The target is the multi-ubiquitin domain-containing protein from Burkholderia ubonensis.

Target sequence: MDEQQVVDVAGGNEHHPVSIAVEVNDERVVLNERRVTGSQIKATAIAQAVPIQLSFQLILKRPGEASKVIGDDEAVTVHDGMVFKAIPADDNS

Starting nanobody, numbered sequentially along the chain: EVQLVESGGGLVQAGGSLRLSCVASGIKIGNRLMAWYRQPPGNERDWVATIFYDFTLYADSVKGRFTVSRDNAKNTLYLQMNSLEPEDTATYYCWDYAEDIWGQGTLVTVSS

Co-folded model of the target and the binder:
Amino acid sequence: MDEQQVVDVAGGNEHHPVSIAVEVNDERVVLNERRVTGSQIKATAIAQAVPIQLSFQLILKRPGEASKVIGDDEAVTVHDGMVFKAIPADDNS
Amino acid sequence: EVQLVESGGGLVQAGGSLRLSCVASGIKIGNRLMAWYRQPPGNERDWVATIFYDFTLYADSVKGRFTVSRDNAKNTLYLQMNSLEPEDTATYYCWDYAEDIWGQGTLVTVSS
């Protein structure tokens, strides 16, 4: 597990791009915003070729803590190294 | 017969701007997840920008220079490309997530 911060680009002008690297289903996904919704995390992962669907349930994994379901409209403040799982939302009933 | 048709490509000098259009038929683009990709000559297709509702994302190489947007009344997705560089030379494609369809592409050539 890489604990190192991703070095951000600091251009010294009016543009300060945000680049936050997380994992979705063991794939690296780079987010452009610090505060994103569950659906935006999934859309970003899809854009970066992670084979998930927007309908999947997004789950935040935290070492030593209970997993948390992230709602589609629920805002999450993201940090480098956060780990998500997206699983089919099929209730399999 | 869902179809995406890109246009607006052409030859432009470095530092110039172009706006690409992707007109959809057979679907309403609405708030759908859609994206722009590009394929440089002899290379693989690379992701450029994504739009979903009002949420937009950009590849690092184009961030700050390109803007994705859409006009639902015209059923058209746009890519505004500013400060073009020779490495932006590629065939640009639009893509719709839900139908998993691509346009035929529009060629952008940026000369130095």

All structures here are computed, so every effect on binding is a prediction and not a measurement.

## Candidate 1: F55Y

F55Y against this target: no predicted effect to speak of. In the binder's CDR2, Phe55 rests against target Val36 and Gln40. Tyrosine keeps both, reaches target Glu33 and hydrogen-bonds to target Thr44. The new bond may only repay the cost of taking the hydroxyl out of water. The working design keeps Phe55.

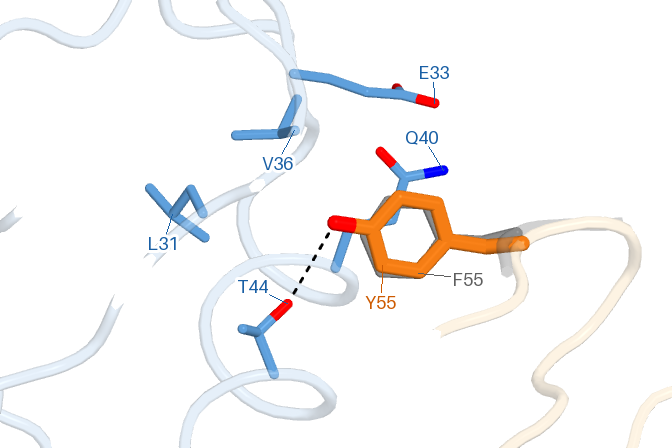
F55Y, with the old side chain in gray, the new in orange, and target Leu31, Glu33, Val36, Gln40 and Thr44 in blue. These views use one predicted model apiece and draw its polar contacts as dashes; only those that persist from model to model count as bonds in the text.

## Candidate 2: L33G

In the working design, L33G seems unfavorable to predicted binding. Leu33, in CDR1, covers a hydrophobic patch formed by target Ala43, Ile46 and Leu54. With glycine there, the binder cannot be placed reliably on the target. Losing the side chain probably uncovers the patch and may also loosen the loop. Leu33 stays.

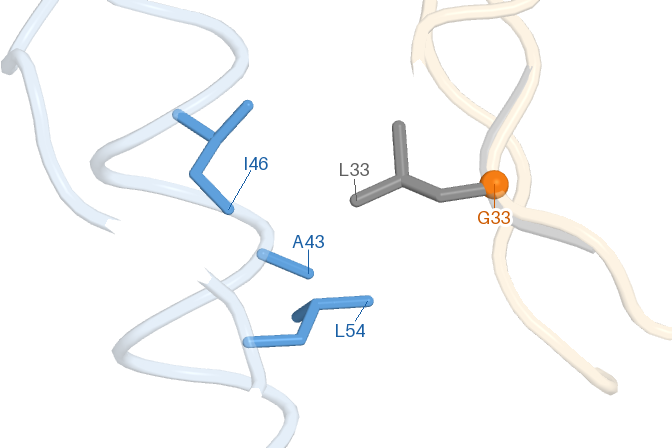
L33G laid onto the earlier pose, beside target Ala43, Ile46 and Leu54.

## Candidate 3: F55Q

The modelled interaction between the target and the F55Q variant suffers. The binder's phenyl ring lies on target Val36 and Gln40, whereas the glutamine variant has no dependable docking geometry. A flexible, polar amide is likely a poor substitute for a broad nonpolar face next to valine. The mutation is dropped.

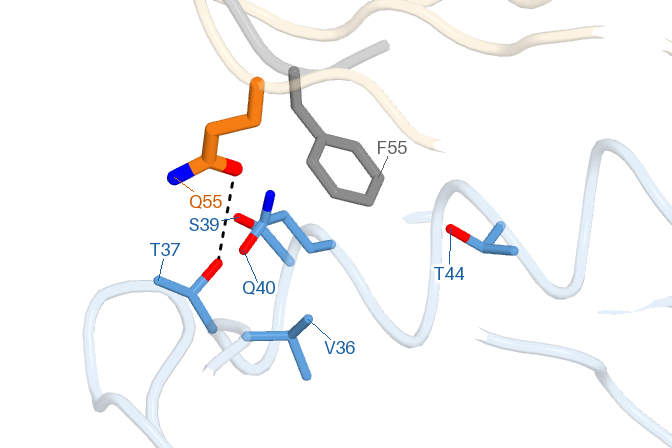
F55Q among target Val36, Thr37, Ser39, Gln40 and Thr44.

## Candidate 4: F52Y

F52Y is predicted to make the nanobody a more potent binder. This CDR2 position contacts target Ser39, Ala43 and Leu54 with either ring, so the contacts do not explain the gain. A hydroxyl could suit the partly polar surroundings near the serine, though no hydrogen bond appears. Tyr52 enters the working design.

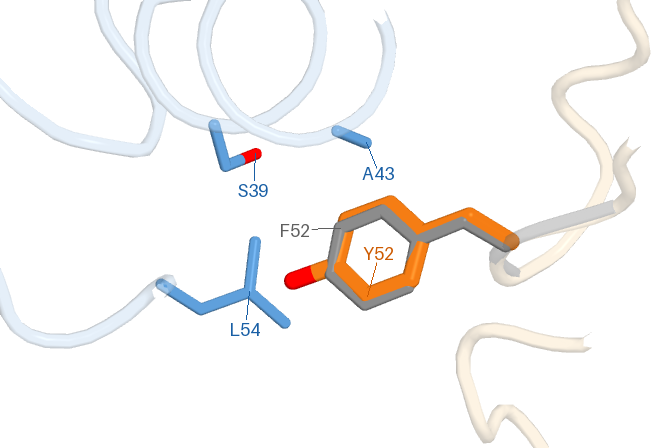
F52Y with target Ser39, Ala43 and Leu54.

## Candidate 5: Y97L

The Y97L variant, set against the working design, is expected to bind far more weakly. In CDR3, Tyr97 lies against target Ile46 and Leu54 and hydrogen-bonds to the latter's backbone. The leucine variant yields no trustworthy complex. Leucine is hydrophobic but shorter and has no hydroxyl, suggesting that nonpolar character alone is insufficient here. Tyr97 is retained.

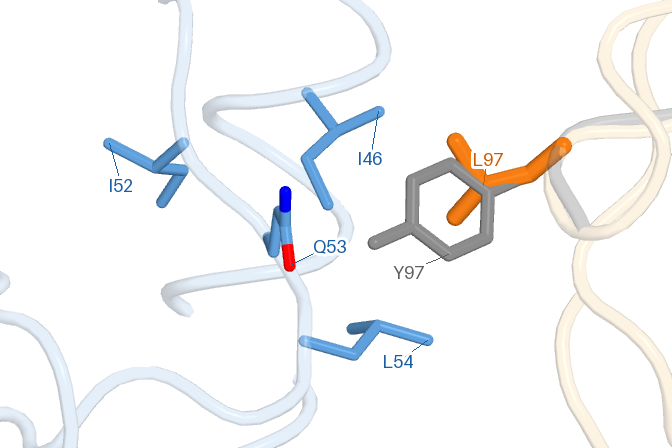
Y97L superposed on the earlier pose, with target Ile46, Ile52, Gln53 and Leu54.

## Candidate 6: F55M

F55M against this target: computed to be unfavorable. In the working design, Phe55 touches target Glu33, Val36 and Gln40; methionine holds only Gln40. The binder also shifts, and its Tyr52 leaves target Leu54 while gaining contact with Gln40 and a hydrogen bond to Ser39. These additions apparently fail to make up for the lost hydrophobic packing. Phe55 stays.

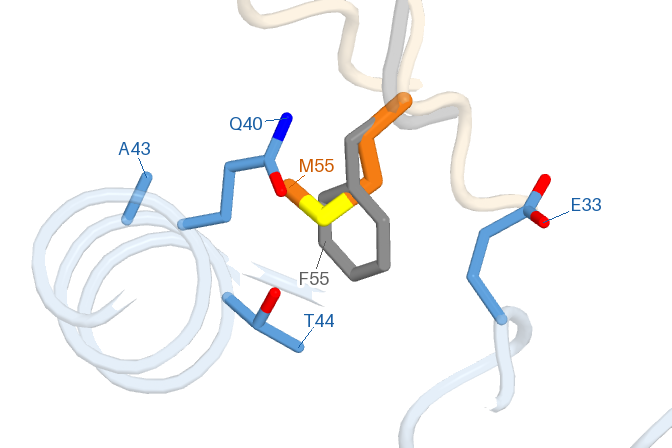
F55M near target Glu33, Gln40, Ala43 and Thr44, with the old binder laid onto the new pose.

## Candidate 7: Y97V

Placed in the working design, Y97V appears strongly unfavorable to modelled binding. The binder gives up the ring that covers target Ile46 and Leu54, along with the hydrogen bond to the Leu54 backbone, and its placement becomes uncertain. As with leucine, the likely shortfall is in reach and hydrogen bonding, although neither mutation separates the two. Valine is not kept.

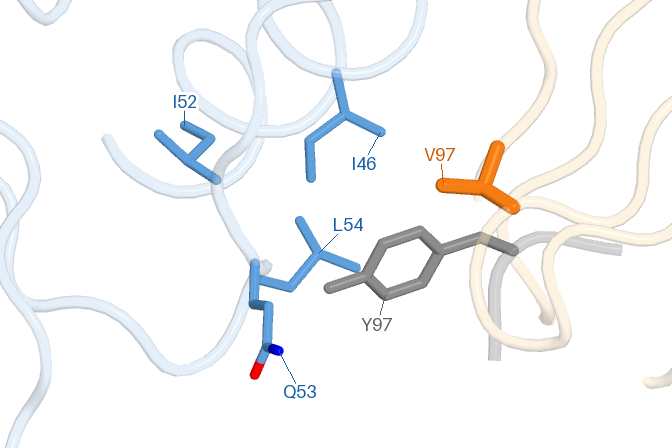
Y97V beside target Ile46, Ile52, Gln53 and Leu54.

## Candidate 8: L57N

With L57N, the predicted interaction with the target benefits greatly. In the working design's CDR2, Leu57 touches only target Thr44. Asparagine hydrogen-bonds to the backbone of target Val30 and Asn32, and also bonds to the Asn32 side chain and packs against that residue. Elsewhere, binder Trp47 meets target Gln48, and the backbone of binder Tyr58 bonds to target Asn32.

An amide can both donate and accept hydrogen bonds, so it probably satisfies exposed backbone groups that leucine cannot. Asn57 is carried forward.

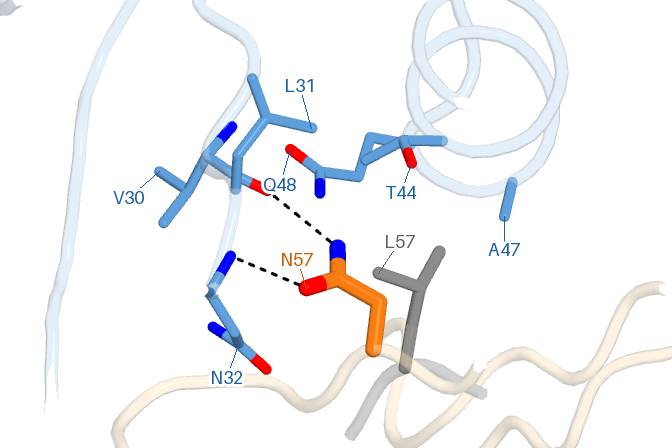
L57N with target Val30, Leu31, Asn32, Thr44, Ala47 and Gln48.

## Candidate 9: Y52I

Y52I leaves the binder far less potent in the prediction. Its Tyr52 spans target Ser39, Ala43 and Leu54, while the isoleucine variant finds no well-defined binding position. A side chain that branches close to the backbone probably cannot reproduce the ring's flat, extended surface. The working design keeps Tyr52.

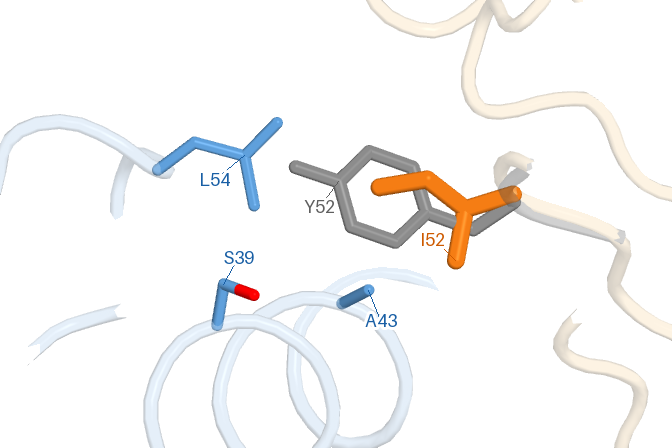
Y52I overlaid on the earlier pose, with target Ser39, Ala43 and Leu54.

## Candidate 10: T50M

T50M versus the working design: the variant is predicted to bind tighter. Thr50, in CDR2, contacts target Ala47, and methionine extends that contact to Ala43, a turn away on the same helix. Binder Asn57 gains packing against target Leu31 and Thr44, while binder Leu33 loses target Leu54. The small alanines plausibly leave room that a long, flexible, nonpolar side chain can fill. Met50 is adopted.

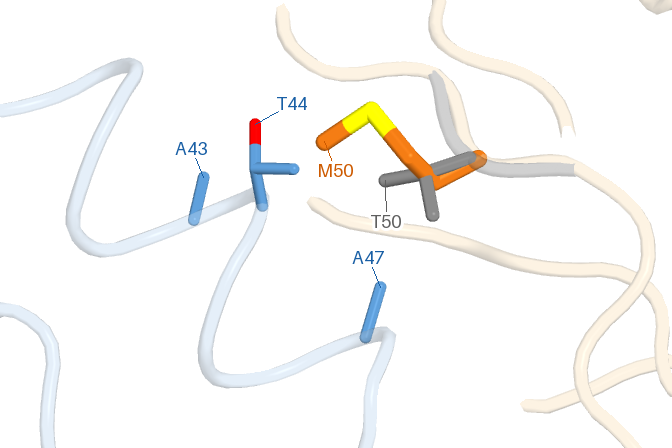
T50M by target Ala43, Thr44 and Ala47, with the old binder laid onto the new pose.

## Candidate 11: Y52N

Y52N against this target: highly unfavorable, by prediction. The ring that meets target Ser39, Ala43 and Leu54 is gone, and no reliable arrangement of the complex emerges. Asparagine offers polarity with little nonpolar surface, which suggests that the binder depends on the aromatic body of Tyr52. The mutation is set aside.

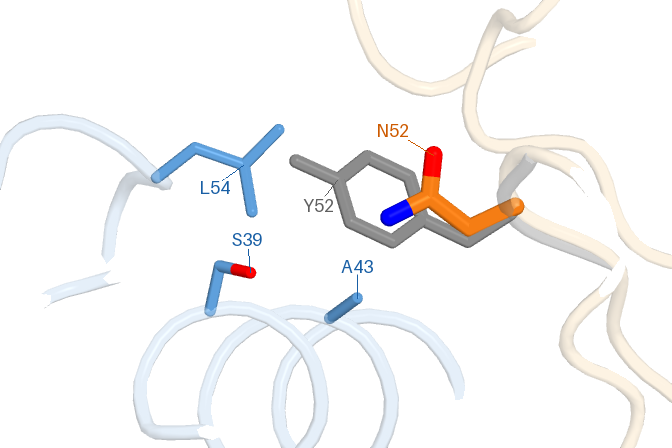
Y52N placed on the earlier pose, near target Ser39, Ala43 and Leu54.

## Candidate 12: Y58L

It seems that Y58L is largely inconsequential for predicted binding. This CDR2 residue hydrogen-bonds to target Asn32 through its own backbone, and leucine does the same, which may be why the exchange is tolerated. Binder Asn57 picks up a hydrogen bond to target Asn32 without evident benefit. Tyr58 remains.

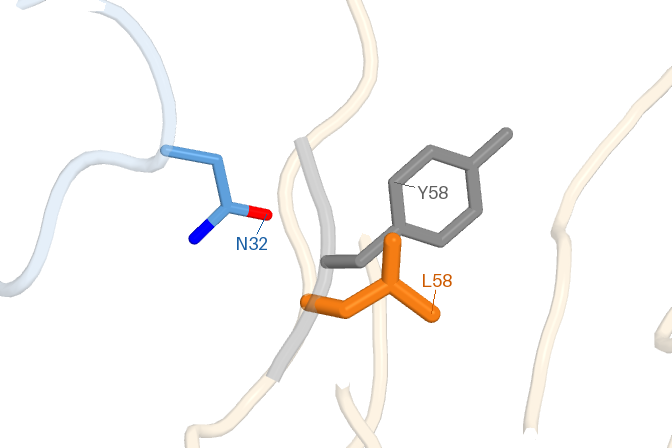
Y58L next to target Asn32.

## Candidate 13: A35L

The computed interaction suffers in the A35L variant. Ala35, in CDR1, has no persistent contact with the target, whereas leucine reaches target Ala47. Binder Leu33 and Met50 also gain packing, against target Leu54 and Thr44 respectively.

However, hydrogen bonds are lost from binder Tyr37 to the target Ala47 backbone and from binder Asp60 to target Ser19, and binder Asn57 parts from target Leu31. The extra bulk may disturb the surrounding fit. Ala35 stays.

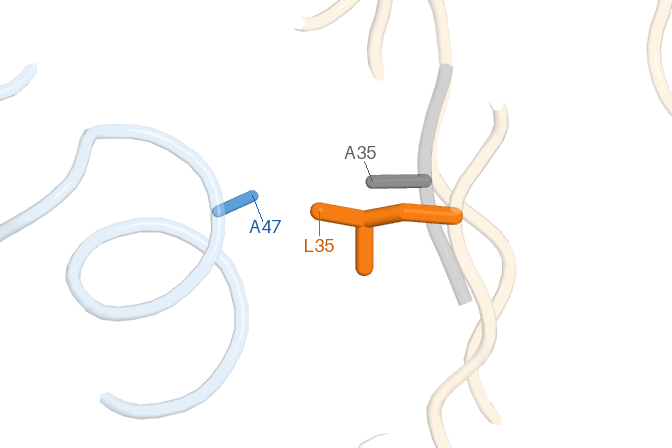
A35L next to target Ala47.

## Candidate 14: F55R

F55R is expected to render the binder much less potent. Arginine keeps the phenylalanine's contacts with target Glu33 and Gln40, adding a salt bridge to Glu33 and a hydrogen bond to the target Arg35 backbone. It loses target Val36, and binder Asn57 loses its bond to the target Val30 backbone. The charge pair probably cannot offset those losses and the cost of shedding water. Phe55 is retained.

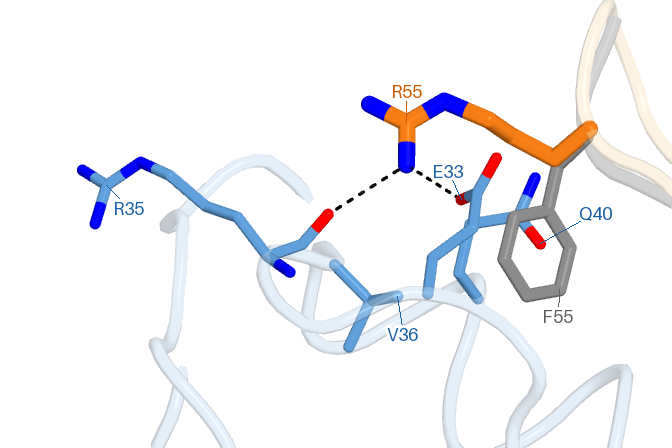
F55R with target Glu33, Arg35, Val36 and Gln40, the old binder laid onto the new pose.

## Candidate 15: F55M

Compared with a working design that now carries Asn57 and Met50, the F55M variant is modelled to bind more weakly. Methionine again keeps target Gln40 but loses Glu33 and Val36, and binder Tyr52 again trades target Leu54 for Gln40. Binder Asn57 loses target Leu31 and its bond to the Asn32 backbone, while binder Lys63 gains a hydrogen bond to target Ser19. The repeated result points to a need for the ring in both backgrounds, and Phe55 stays.

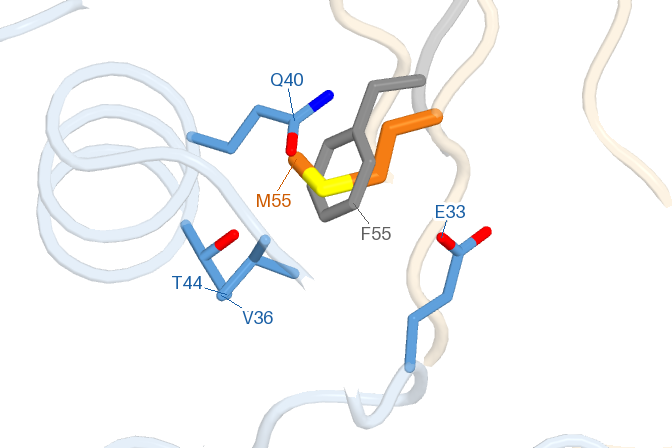
F55M among target Glu33, Val36, Gln40 and Thr44.

## Candidate 16: Y52S

Y52S against this target: predicted to be very unfavorable. Where binder Tyr52 covers target Ser39, Ala43 and Leu54, serine only grazes Ala43. Binder Asn57 gains a hydrogen bond to target Asn32, but that likely counts for little beside the gap left by the ring. Serine is not carried forward.

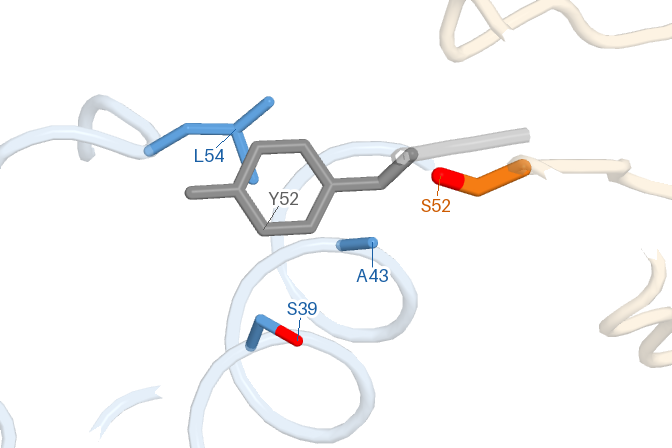
Y52S with target Ser39, Ala43 and Leu54.

## Candidate 17: F55S

F55S, introduced into the working design, looks sharply unfavorable to computed binding. Serine hydrogen-bonds to target Glu33 and still touches Gln40, but lacks the ring's contact with Val36. Binder Tyr52 gains target Gln40, while binder Asn57 loses its bond to the target Val30 backbone. As with arginine, a polar link seems a poor exchange for aromatic packing. The working design is unchanged.

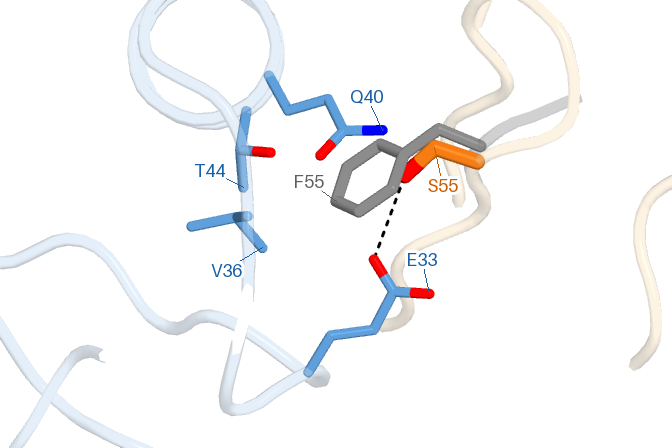
F55S beside target Glu33, Val36, Gln40 and Thr44.

## The resulting design

The best design combines F52Y, L57N and T50M. It is predicted to bind far better than the starting nanobody, and its interface is modelled with confidence.

Final sequence: EVQLVESGGGLVQAGGSLRLSCVASGIKIGNRLMAWYRQPPGNERDWVAMIYYDFTNYADSVKGRFTVSRDNAKNTLYLQMNSLEPEDTATYYCWDYAEDIWGQGTLVTVSS

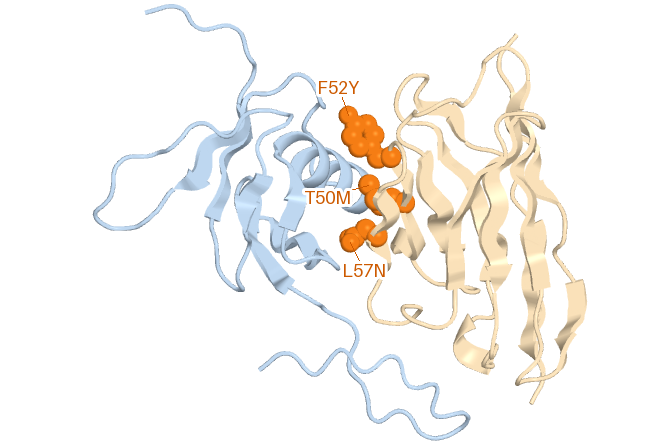
The whole final complex, with the target in pale blue, the binder in pale orange and the side chains that differ from the start as orange spheres.

## What this target wants

The predictions favor a binder that covers target Ala43, Ile46, Ala47 and Leu54 with nonpolar and aromatic side chains. On the binder, that means leucine at 33, methionine at 50 and tyrosines at 52 and 97, the last also bonding to the target backbone. Binder Trp47 and Trp95 add packing, though neither is varied.

Beside that patch, the predictions favor an aromatic ring at binder position 55, either phenylalanine or tyrosine, against target Val36 and Gln40. Asparagine at binder position 57, paired with the backbone of target Val30 and Asn32, gives the largest predicted gain. Binder position 58 contacts the target through its backbone and tolerates leucine. Framework Tyr37, Asp60 and Lys63 supply further hydrogen bonds whose individual value is untested.

The predictions disfavor glycine at binder position 33, the bulk of leucine at 35, and every nonaromatic replacement tried at 52, 55 and 97, even where it brings a new hydrogen bond or salt bridge.